A binder for this site on a MarR family DNA-binding transcriptional regulator from Paracoccus faces a mixed chemical problem. Helices, strands and loops come together here, placing hydrophobic side chains among several carboxylates, an arginine and exposed backbone groups. Covering the nonpolar surface also takes water away from its polar neighbours, which then need new partners.

Target sequence: MAEAQPDPELCYRPVIYQLLHVSSLLLKTREHYAATVGVTAPQFSVLTAIRESPGTSVGEVANPLLVSGPFVTAEVGKLVRARLVHRQASGRDRRVAELFLIDEGVVRLDAVEALRRAANA

Starting nanobody (VHH) sequence: QVQLVETGGGLVQTGGSLRLSCKASGRTFSIGIMGWFRQAPGKERDFVAKIIWNNGRTTYADSVKGRFTISRDNASNMVYLLMNNLKPEDTAVYYCAAPRYGKYVKDTPSDYDYWGQGTQVTVSS

The two are predicted to dock like this:
């Protein structure tokens, strides 16, 4: 008399649901921070990437975010028009832009940091 | 907080050379740009040079082009200013500086947020 083996997919269902739940919470968290700084979630991700690597390029932003170069170019264009990002041609390769935050971009990201500190106090 | 500490100043004769060092330290260190400024007695701080950390691209004031070289050491968070063919007019207190988050800066002191205490360079005849 053999007992039925548990369906392996049923053994993994609680783990899969927890991963989906965590992913949903992460997306909501990103949307919250983006709203705090007055930008879309993708734009917040681009701003954060520039903060972590000033002088970075579109390609260097796109790769870790798993989005296309043209998508990042469009979002950077919006951020430049909103006066949150400065874009300039690289001296080494004029086809490659160097990306920096400007003062208002810094102020917006600082506001997020202040809120995080207040929440932790 | 970021702390910047300059070293390497001193007295040198006209035509001589000197290398300044700037060490950056702190809890949340994210330096994208490092600059050098100098202040002669009775004058305002003037831009000397800057370097973009990510790609090594440099900018120099016209008065020092060809004589001064800014460089970086990624492993030690050090920036250097090699000053060759020094002249009496190079006599000044030299400061290293950095903007918050490596934000975009022009060549003015007001763009920079973090400053060292400065190191004296004196060039004698």
């Amino acid at each position: 008399m053999a007992e039925a083996q548990p369906d392996p997919e049923l053994c993994y269902r609680p783990v899969i649901y927890q991963l989906l739940h965590v992913s949903s919470l992460l997306l909501k968290t990103r949307e919250h921070y983006a709203a705090t700084v007055g930008v879309t979630a993708p734009q917040f991700s681009v701003l954060t990437a520039i903060r972590e690597s000033p002088g970075t390029s579109v390609g260097e932003v796109a790769n870790p975010l798993l989005v296309s170069g043209p998508f990042v170019t469009a979002e950077v264009g919006k951020l430049v028009r909103a006066r949150l990002v400065h874009r300039q041609a690289s001296g080494r390769d004029r086809r490659v832009a160097e990306l920096f935050l400007i003062d208002e971009g810094v102020v917006r990201l600082d506001a997020v940091e202040a809120l995080r500190r207040a929440a932790n106090a | 907080q970021v702390q910047l500490v300059e070293t390497g100043g001193g007295l040198v004769q006209t035509g001589g050379s000197l290398r300044l060092s700037c060490k950056a330290s702190g809890r949340t260190f994210s330096i994208g740009i490092m600059g050098w400024f100098r202040q002669a007695p009775g004058k305002e701080r003037d831009f000397v040079a800057k370097i973009i950390w990510n790609n090594g691209r440099t900018t120099y004031a016209d008065s020092v082009k060809g004589r001064f070289t800014i460089s970086r050491d990624n492993a030690s968070n050090m920036v250097y200013l090699l000053m060759n063919n020094l002249k009496p007019e190079d006599t000044a207190v030299y400061y290293c500086a950095a903007p918050r988050y490596g934000k975009y800066v022009k060549d003015t002191p007001s763009d920079y947020d973090y400053w060292g205490q400065g190191t004296q360079v004196t060039v004698s005849s």

All structures and binding effects here are predictions from modelled interfaces, and none is measured. Numbering runs sequentially along each chain rather than following an antibody scheme.

In the starting model, binder Ile33 in CDR1 and Ile52 in CDR2 rest against target Phe100. CDR2 also makes polar contacts with target Ser53, Gly55 and Glu98, while CDR3 pairs with the backbone of target Leu101 and forms salt bridges to target Asp103 and Asp110. Each mutant is built from and compared with the reference, the best design so far, which is initially the starting nanobody.

## Mutant 1: N54K

The CDR2 edit N54K has a positive predicted effect. Binder Asn54 hydrogen bonds to Ser53 and the Gly55 backbone in a target loop. Lysine gives up the backbone bond but keeps the one to Ser53, lies against target Thr56 and forms a salt bridge with target Glu60. Its length and charge probably explain the gain, since it reaches a carboxylate that the short, neutral amide leaves unpaired. This mutant becomes the reference.

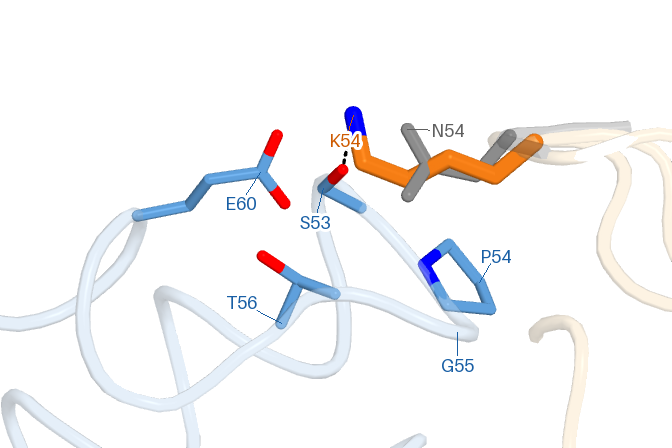
N54K beside target Ser53, Gly55, Thr56 and Glu60, with the old side chain gray, the new one orange and target residues blue. These views use one predicted model apiece and draw its polar contacts as dashes; the text goes by what most predictions agree on, which may be fewer bonds.

## Mutant 2: R100Q

For R100Q, in CDR3, the predicted effect is negative. Binder Arg100 forms a salt bridge with Asp110 on a target helix, whereas glutamine only grazes that residue and target Val106. The likely cost is an ion pair lost with little in return, and the reference keeps arginine.

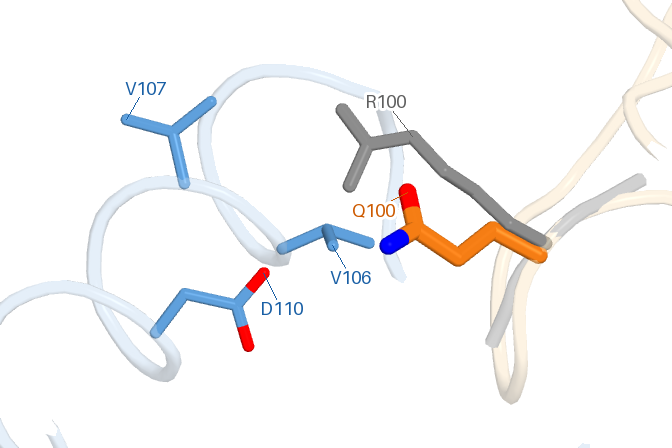
R100Q near target Val106, Val107 and Asp110.

## Mutant 3: N55S

N55S, in CDR2, is predicted to be about neutral. Both asparagine and serine hydrogen bond to Glu98 on a target strand, so a small hydroxyl appears able to do the amide's job. Elsewhere, binder Tyr101 and Lys103 gain contact with target Leu101, while binder Arg57 loses its packing against Glu98. The reference is unchanged.

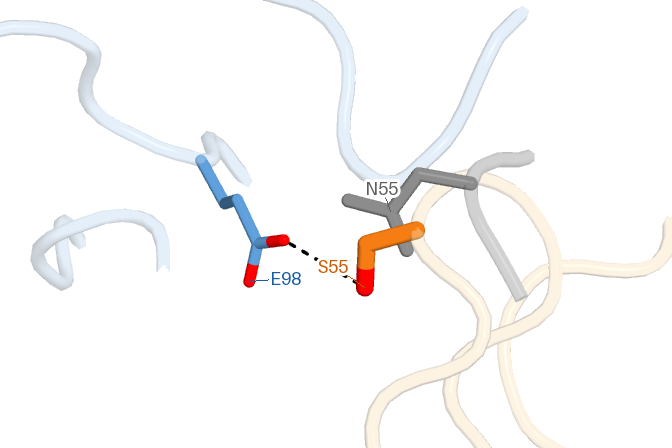
N55S with target Glu98.

## Mutant 4: G32F

With G32F in CDR1, the predicted effect is strongly negative. Binder Gly32 sits at the fringe of target Pro54, and the mutant cannot be placed reliably on the target, so there are no new contacts to interpret. A phenyl ring may not fit here, or the loop may need backbone angles that favor glycine. The edit is dropped.

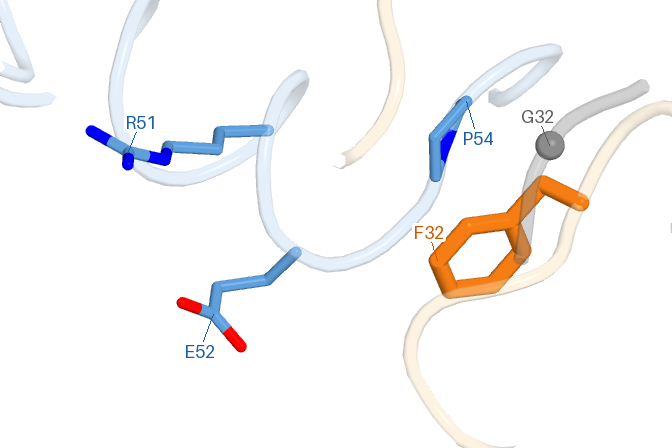
G32F near target Arg51, Glu52 and Pro54.

## Mutant 5: I31F/I52K/Y104H

I31F/I52K/Y104H alters all three CDRs, and its predicted effect is strongly negative. In the reference, binder Ile31 skims target Pro54 and binder Ile52 meets target Phe100. Binder Tyr104 lies against target His86 and Phe100, with its backbone bonded to that of target Leu101.

The mutant yields no dependable complex. A charge beside the phenyl ring and a smaller, more polar ring at binder position 104 could both weaken hydrophobic packing, but the edits cannot be judged separately. None is kept.

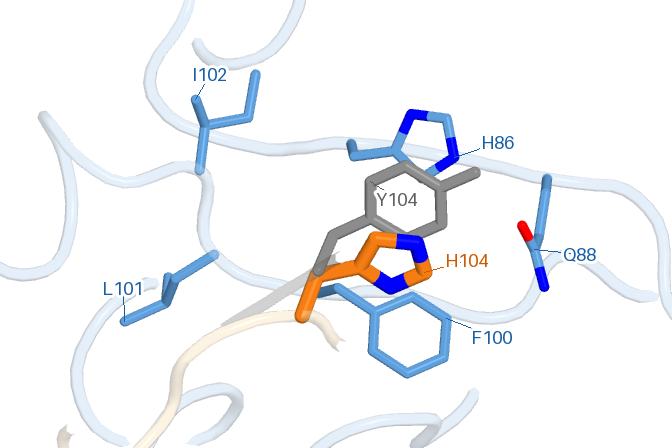
Y104H among target His86, Gln88, Phe100 and Leu101.

## Mutant 6: R57T/Y101Q/K103V

The predicted effect of R57T/Y101Q/K103V, spanning CDR2 and CDR3, is negative. Binder Arg57 forms a salt bridge with target Glu98, which threonine hardly reaches. Binder Tyr101 contacts target Val106 and hydrogen bonds to Asp110, whereas glutamine turns to target Arg51 and bonds to its backbone. Valine in place of binder Lys103 still touches Val106 but cannot pair with target Asp103.

New hydrogen bonds join binder Gly102 to the target Leu101 backbone and binder Tyr104 to target Gln88. They apparently fail to make up for the lost carboxylate contacts, and the reference stands.

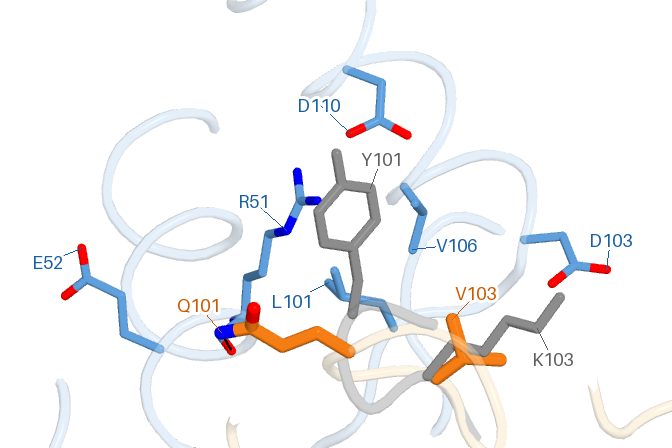
Y101Q/K103V with target Arg51, Asp103, Val106 and Asp110.

## Mutant 7: N55S/R100Q/D113K

The predicted effect of N55S/R100Q/D113K, also in CDR2 and CDR3, is positive. Binder Ser55 preserves the hydrogen bond to target Glu98, and binder Gln100 settles against target Val106 in place of the salt bridge to Asp110. Binder position 113 makes no lasting target contact as either aspartate or lysine.

The contacts also shift toward CDR1. Binder Arg27 gains a salt bridge to target Glu52, although it approaches the like charge of target Arg51, and binder Ser30 bonds to the Arg51 backbone. Meanwhile binder Tyr101 loses its packing with Val106 and its hydrogen bond to Asp110, and binder Arg57 loses its packing with Glu98.

Alone, N55S is neutral and R100Q negative, so single edits are an incomplete guide to combinations. D113K might reshape CDR3 or improve the charge match to an acidic site, but it is not isolated and cannot take the credit. All three edits join N54K in the new reference.

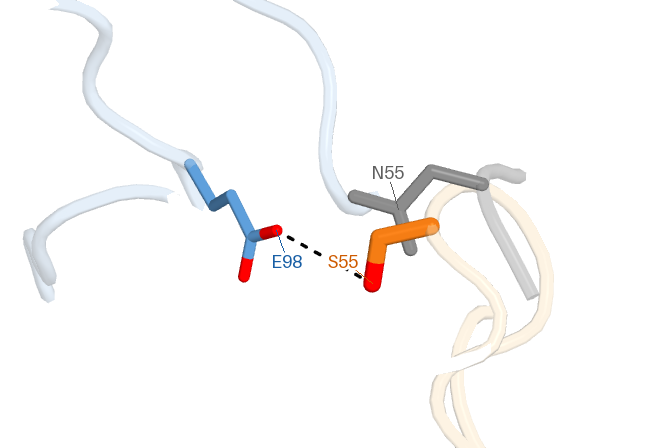
The N55S edit beside target Glu98.

## Mutant 8: F29L/I33Q/K54Y

F29L/I33Q/K54Y, in CDR1 and CDR2, has a strongly negative predicted effect. In the reference, binder Phe29 leans on target Glu52, binder Ile33 on target Phe100, and binder Lys54 runs along the target loop to Glu60. The mutant's placement is too uncertain to read. Tyrosine cannot keep the salt bridge, and glutamine brings a polar amide to a hydrophobic contact. Either could contribute, as could the smaller leucine, and all are discarded.

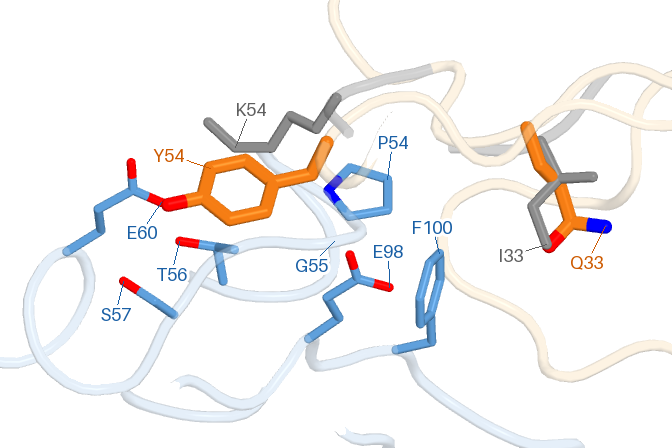
K54Y/I33Q laid onto the earlier design's pose, with target Thr56, Glu60, Glu98 and Phe100.

## Mutant 9: K103Y

For the single CDR3 edit K103Y, the predicted effect is strongly negative. Binder Lys103 pairs with target Asp103 and touches target Val106. Tyrosine lies against target Ile102 and Val106 but forms no salt bridge, and binder Arg27 and Ser30 also lose their links to target Glu52 and Arg51. Added nonpolar contact seems a poor substitute for charge here, and the ring may shift how the whole binder sits. Lysine stays.

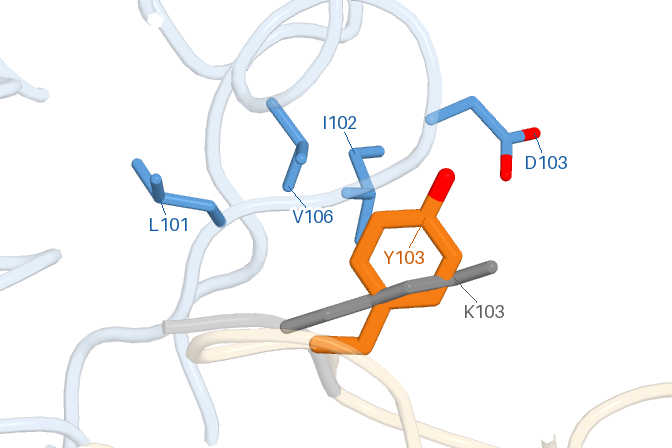
K103Y beside target Leu101, Ile102, Asp103 and Val106.

## Mutant 10: I33L

I33L, in CDR1, gives a negative predicted effect. Binder Ile33 rests against target Phe100, whereas leucine finds no consistent partner. Binder Lys103 gains packing with target Asp103, but binder Tyr104 loses its hydrogen bond to target Gln88. The two isomers are similarly hydrophobic, so shape is the likely explanation: branching nearer the backbone may place isoleucine better against the ring. The reference retains it.

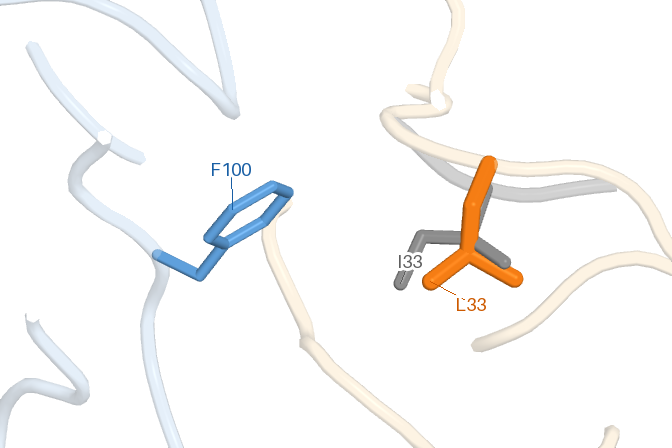
I33L with target Phe100.

## Mutant 11: S55N/R57Y/G102M

When S55N/R57Y/G102M is introduced in CDR2 and CDR3, the predicted effect is strongly negative. In the reference, binder Ser55 and Arg57 engage target Glu98, and Arg57 also bonds to the backbone of target Ala89. Binder Gly102 pairs backbone to backbone with target Leu101.

No trustworthy arrangement emerges for the mutant. Asparagine serves at binder position 55 in earlier designs, so suspicion falls on the lost arginine charge or on methionine crowding the backbone pairing. The edits are not carried forward.

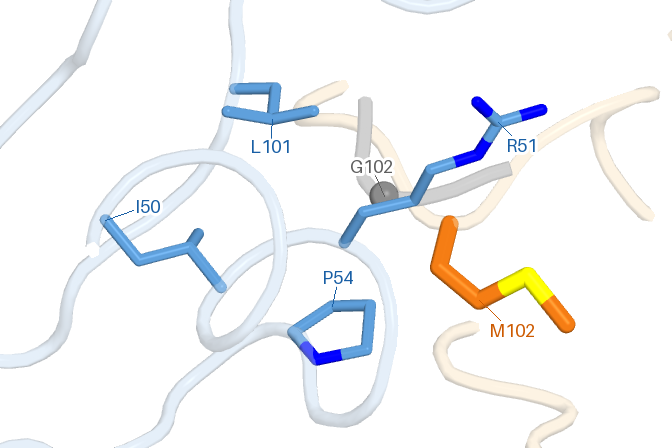
G102M among target Ile50, Arg51, Pro54 and Leu101.

## Mutant 12: P99Q/Q100D/D111H

The CDR3 edits P99Q/Q100D/D111H have a strongly negative predicted effect. Of these binder residues, only Gln100 regularly touches the target, at Val106, and the mutant has no well-defined binding mode. Aspartate could be repelled by nearby target Asp110, while replacing binder Pro99 or Asp111 could disturb the loop's shape. The contacts cannot decide among these explanations, and the reference holds.

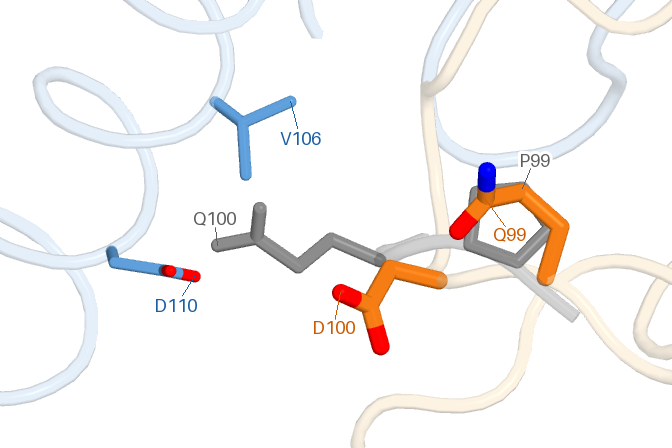
P99Q/Q100D near target Val106 and Asp110.

## Mutant 13: S30R/I33E/Y101F

For S30R/I33E/Y101F, in CDR1 and CDR3, the predicted effect is strongly negative. Binder Arg30 trades serine's bond to the target Arg51 backbone for a salt bridge with target Glu52, close to Arg51's positive charge. Binder Arg27 loses that same pairing, so the bridge merely changes hands.

Binder Glu33 scarcely meets target Phe100, and binder Phe101 only brushes target Arg51, Leu101 and Val106, where tyrosine lies against Arg51. Packing lost without a net gain in ion pairs plausibly explains the result. The mutant is set aside.

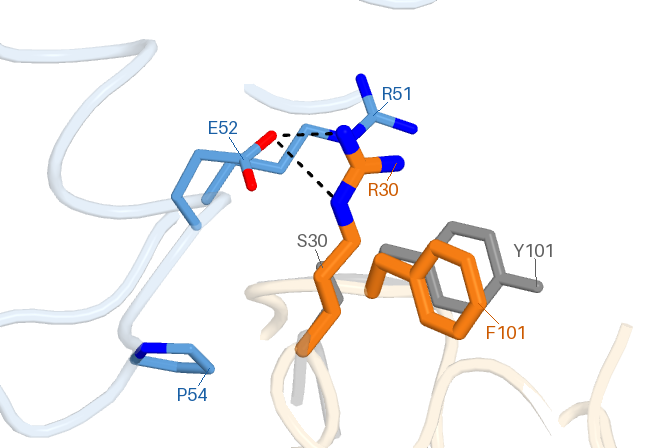
S30R/Y101F with target Arg51, Glu52 and Pro54.

## Mutant 14: R27Y/K103R/Y104W

R27Y/K103R/Y104W, again in CDR1 and CDR3, leaves the prediction essentially unchanged. Binder Tyr27 loses arginine's salt bridge to target Glu52, along with its proximity to target Arg51. Binder Arg103 keeps the bridge to target Asp103 and contacts target Leu101 and Val106. Binder Trp104 preserves the Leu101 backbone bond, covers target His86, Gln88 and Phe100, and hydrogen bonds to His86 instead of Gln88.

Other hydrogen bonds rearrange: binder Gln100 gains one to target Asp110, for example, while binder Lys54 and Arg57 lose theirs to target Ser53 and Ala89. The CDR3 edits appear to conserve the useful chemistry, although gains and losses may also cancel. The reference remains.

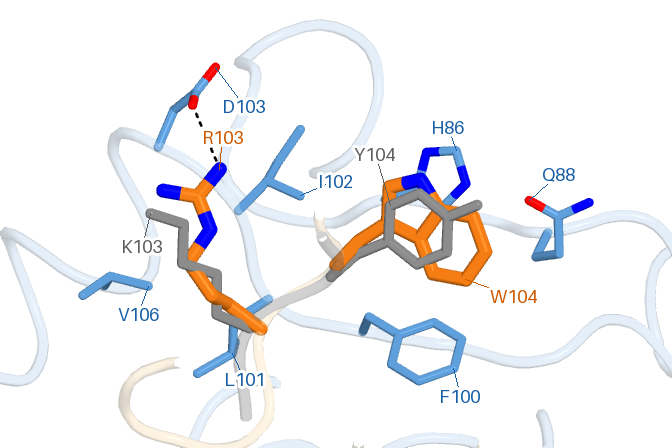
K103R/Y104W among target His86, Gln88, Phe100, Leu101, Asp103 and Val106.

## Mutant 15: K54R

K54R, in CDR2, has a roughly neutral predicted effect. Like lysine, arginine hydrogen bonds to target Ser53, lies along Gly55 and Thr56, and pairs with Glu60. This suggests that either long, positive side chain suits the position. The reference keeps lysine.

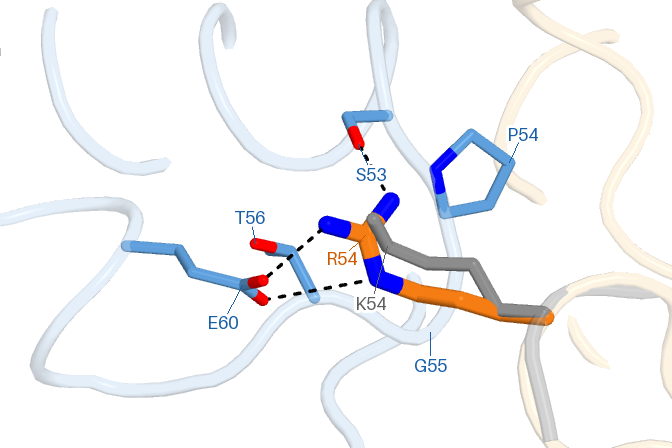
K54R beside target Ser53, Gly55, Thr56 and Glu60.

## What the target asks of a binder

The best design is mutant 7, which carries N54K/N55S/R100Q/D113K relative to the start. Its interface is modelled with confidence, and the overall predicted effect is strongly positive.

Final sequence: QVQLVETGGGLVQTGGSLRLSCKASGRTFSIGIMGWFRQAPGKERDFVAKIIWKSGRTTYADSVKGRFTISRDNASNMVYLLMNNLKPEDTAVYYCAAPQYGKYVKDTPSDYKYWGQGTQVTVSS

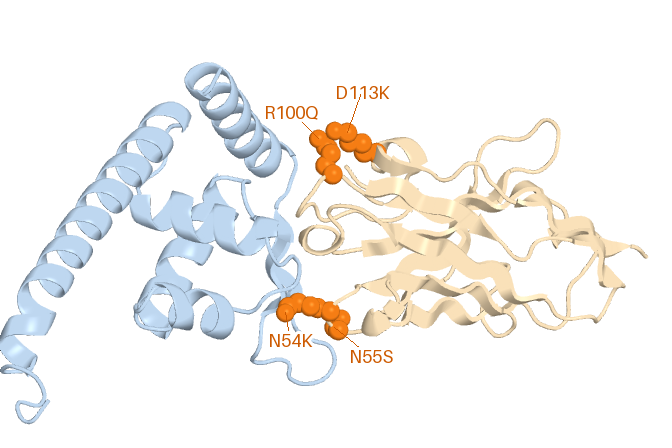
The final complex, with the target pale blue, the binder pale orange and side chains that differ from the start shown as orange spheres.

The predictions favor a closely fitted hydrophobic centre surrounded by positive charges. Binder Ile33, Ile52 and Tyr104 cover target Phe100, with isoleucine preferred even to leucine at position 33 and tryptophan tolerated at 104 in one combination. Around them, long cationic side chains at binder positions 54, 57 and 103 meet target Glu60, Glu98 and Asp103, respectively. Single edits support this directly at 54 and 103.

Binder position 55 accepts a small hydrogen bond donor, serine or asparagine. Binder Ser30 and Tyr101 engage target Arg51, and the backbones of binder Gly102 and Tyr104 pair with target Leu101. Binder position 100 depends on context, with glutamine favored only alongside N55S/D113K.

The predictions argue against a bulky ring at binder Gly32 and against exchanging the charge at binder position 103 for aromatic surface. Less certainly, because the evidence comes from combined edits, they disfavor polar or charged replacements for the isoleucines facing target Phe100, a large side chain at binder Gly102, and an acidic residue near target Asp110.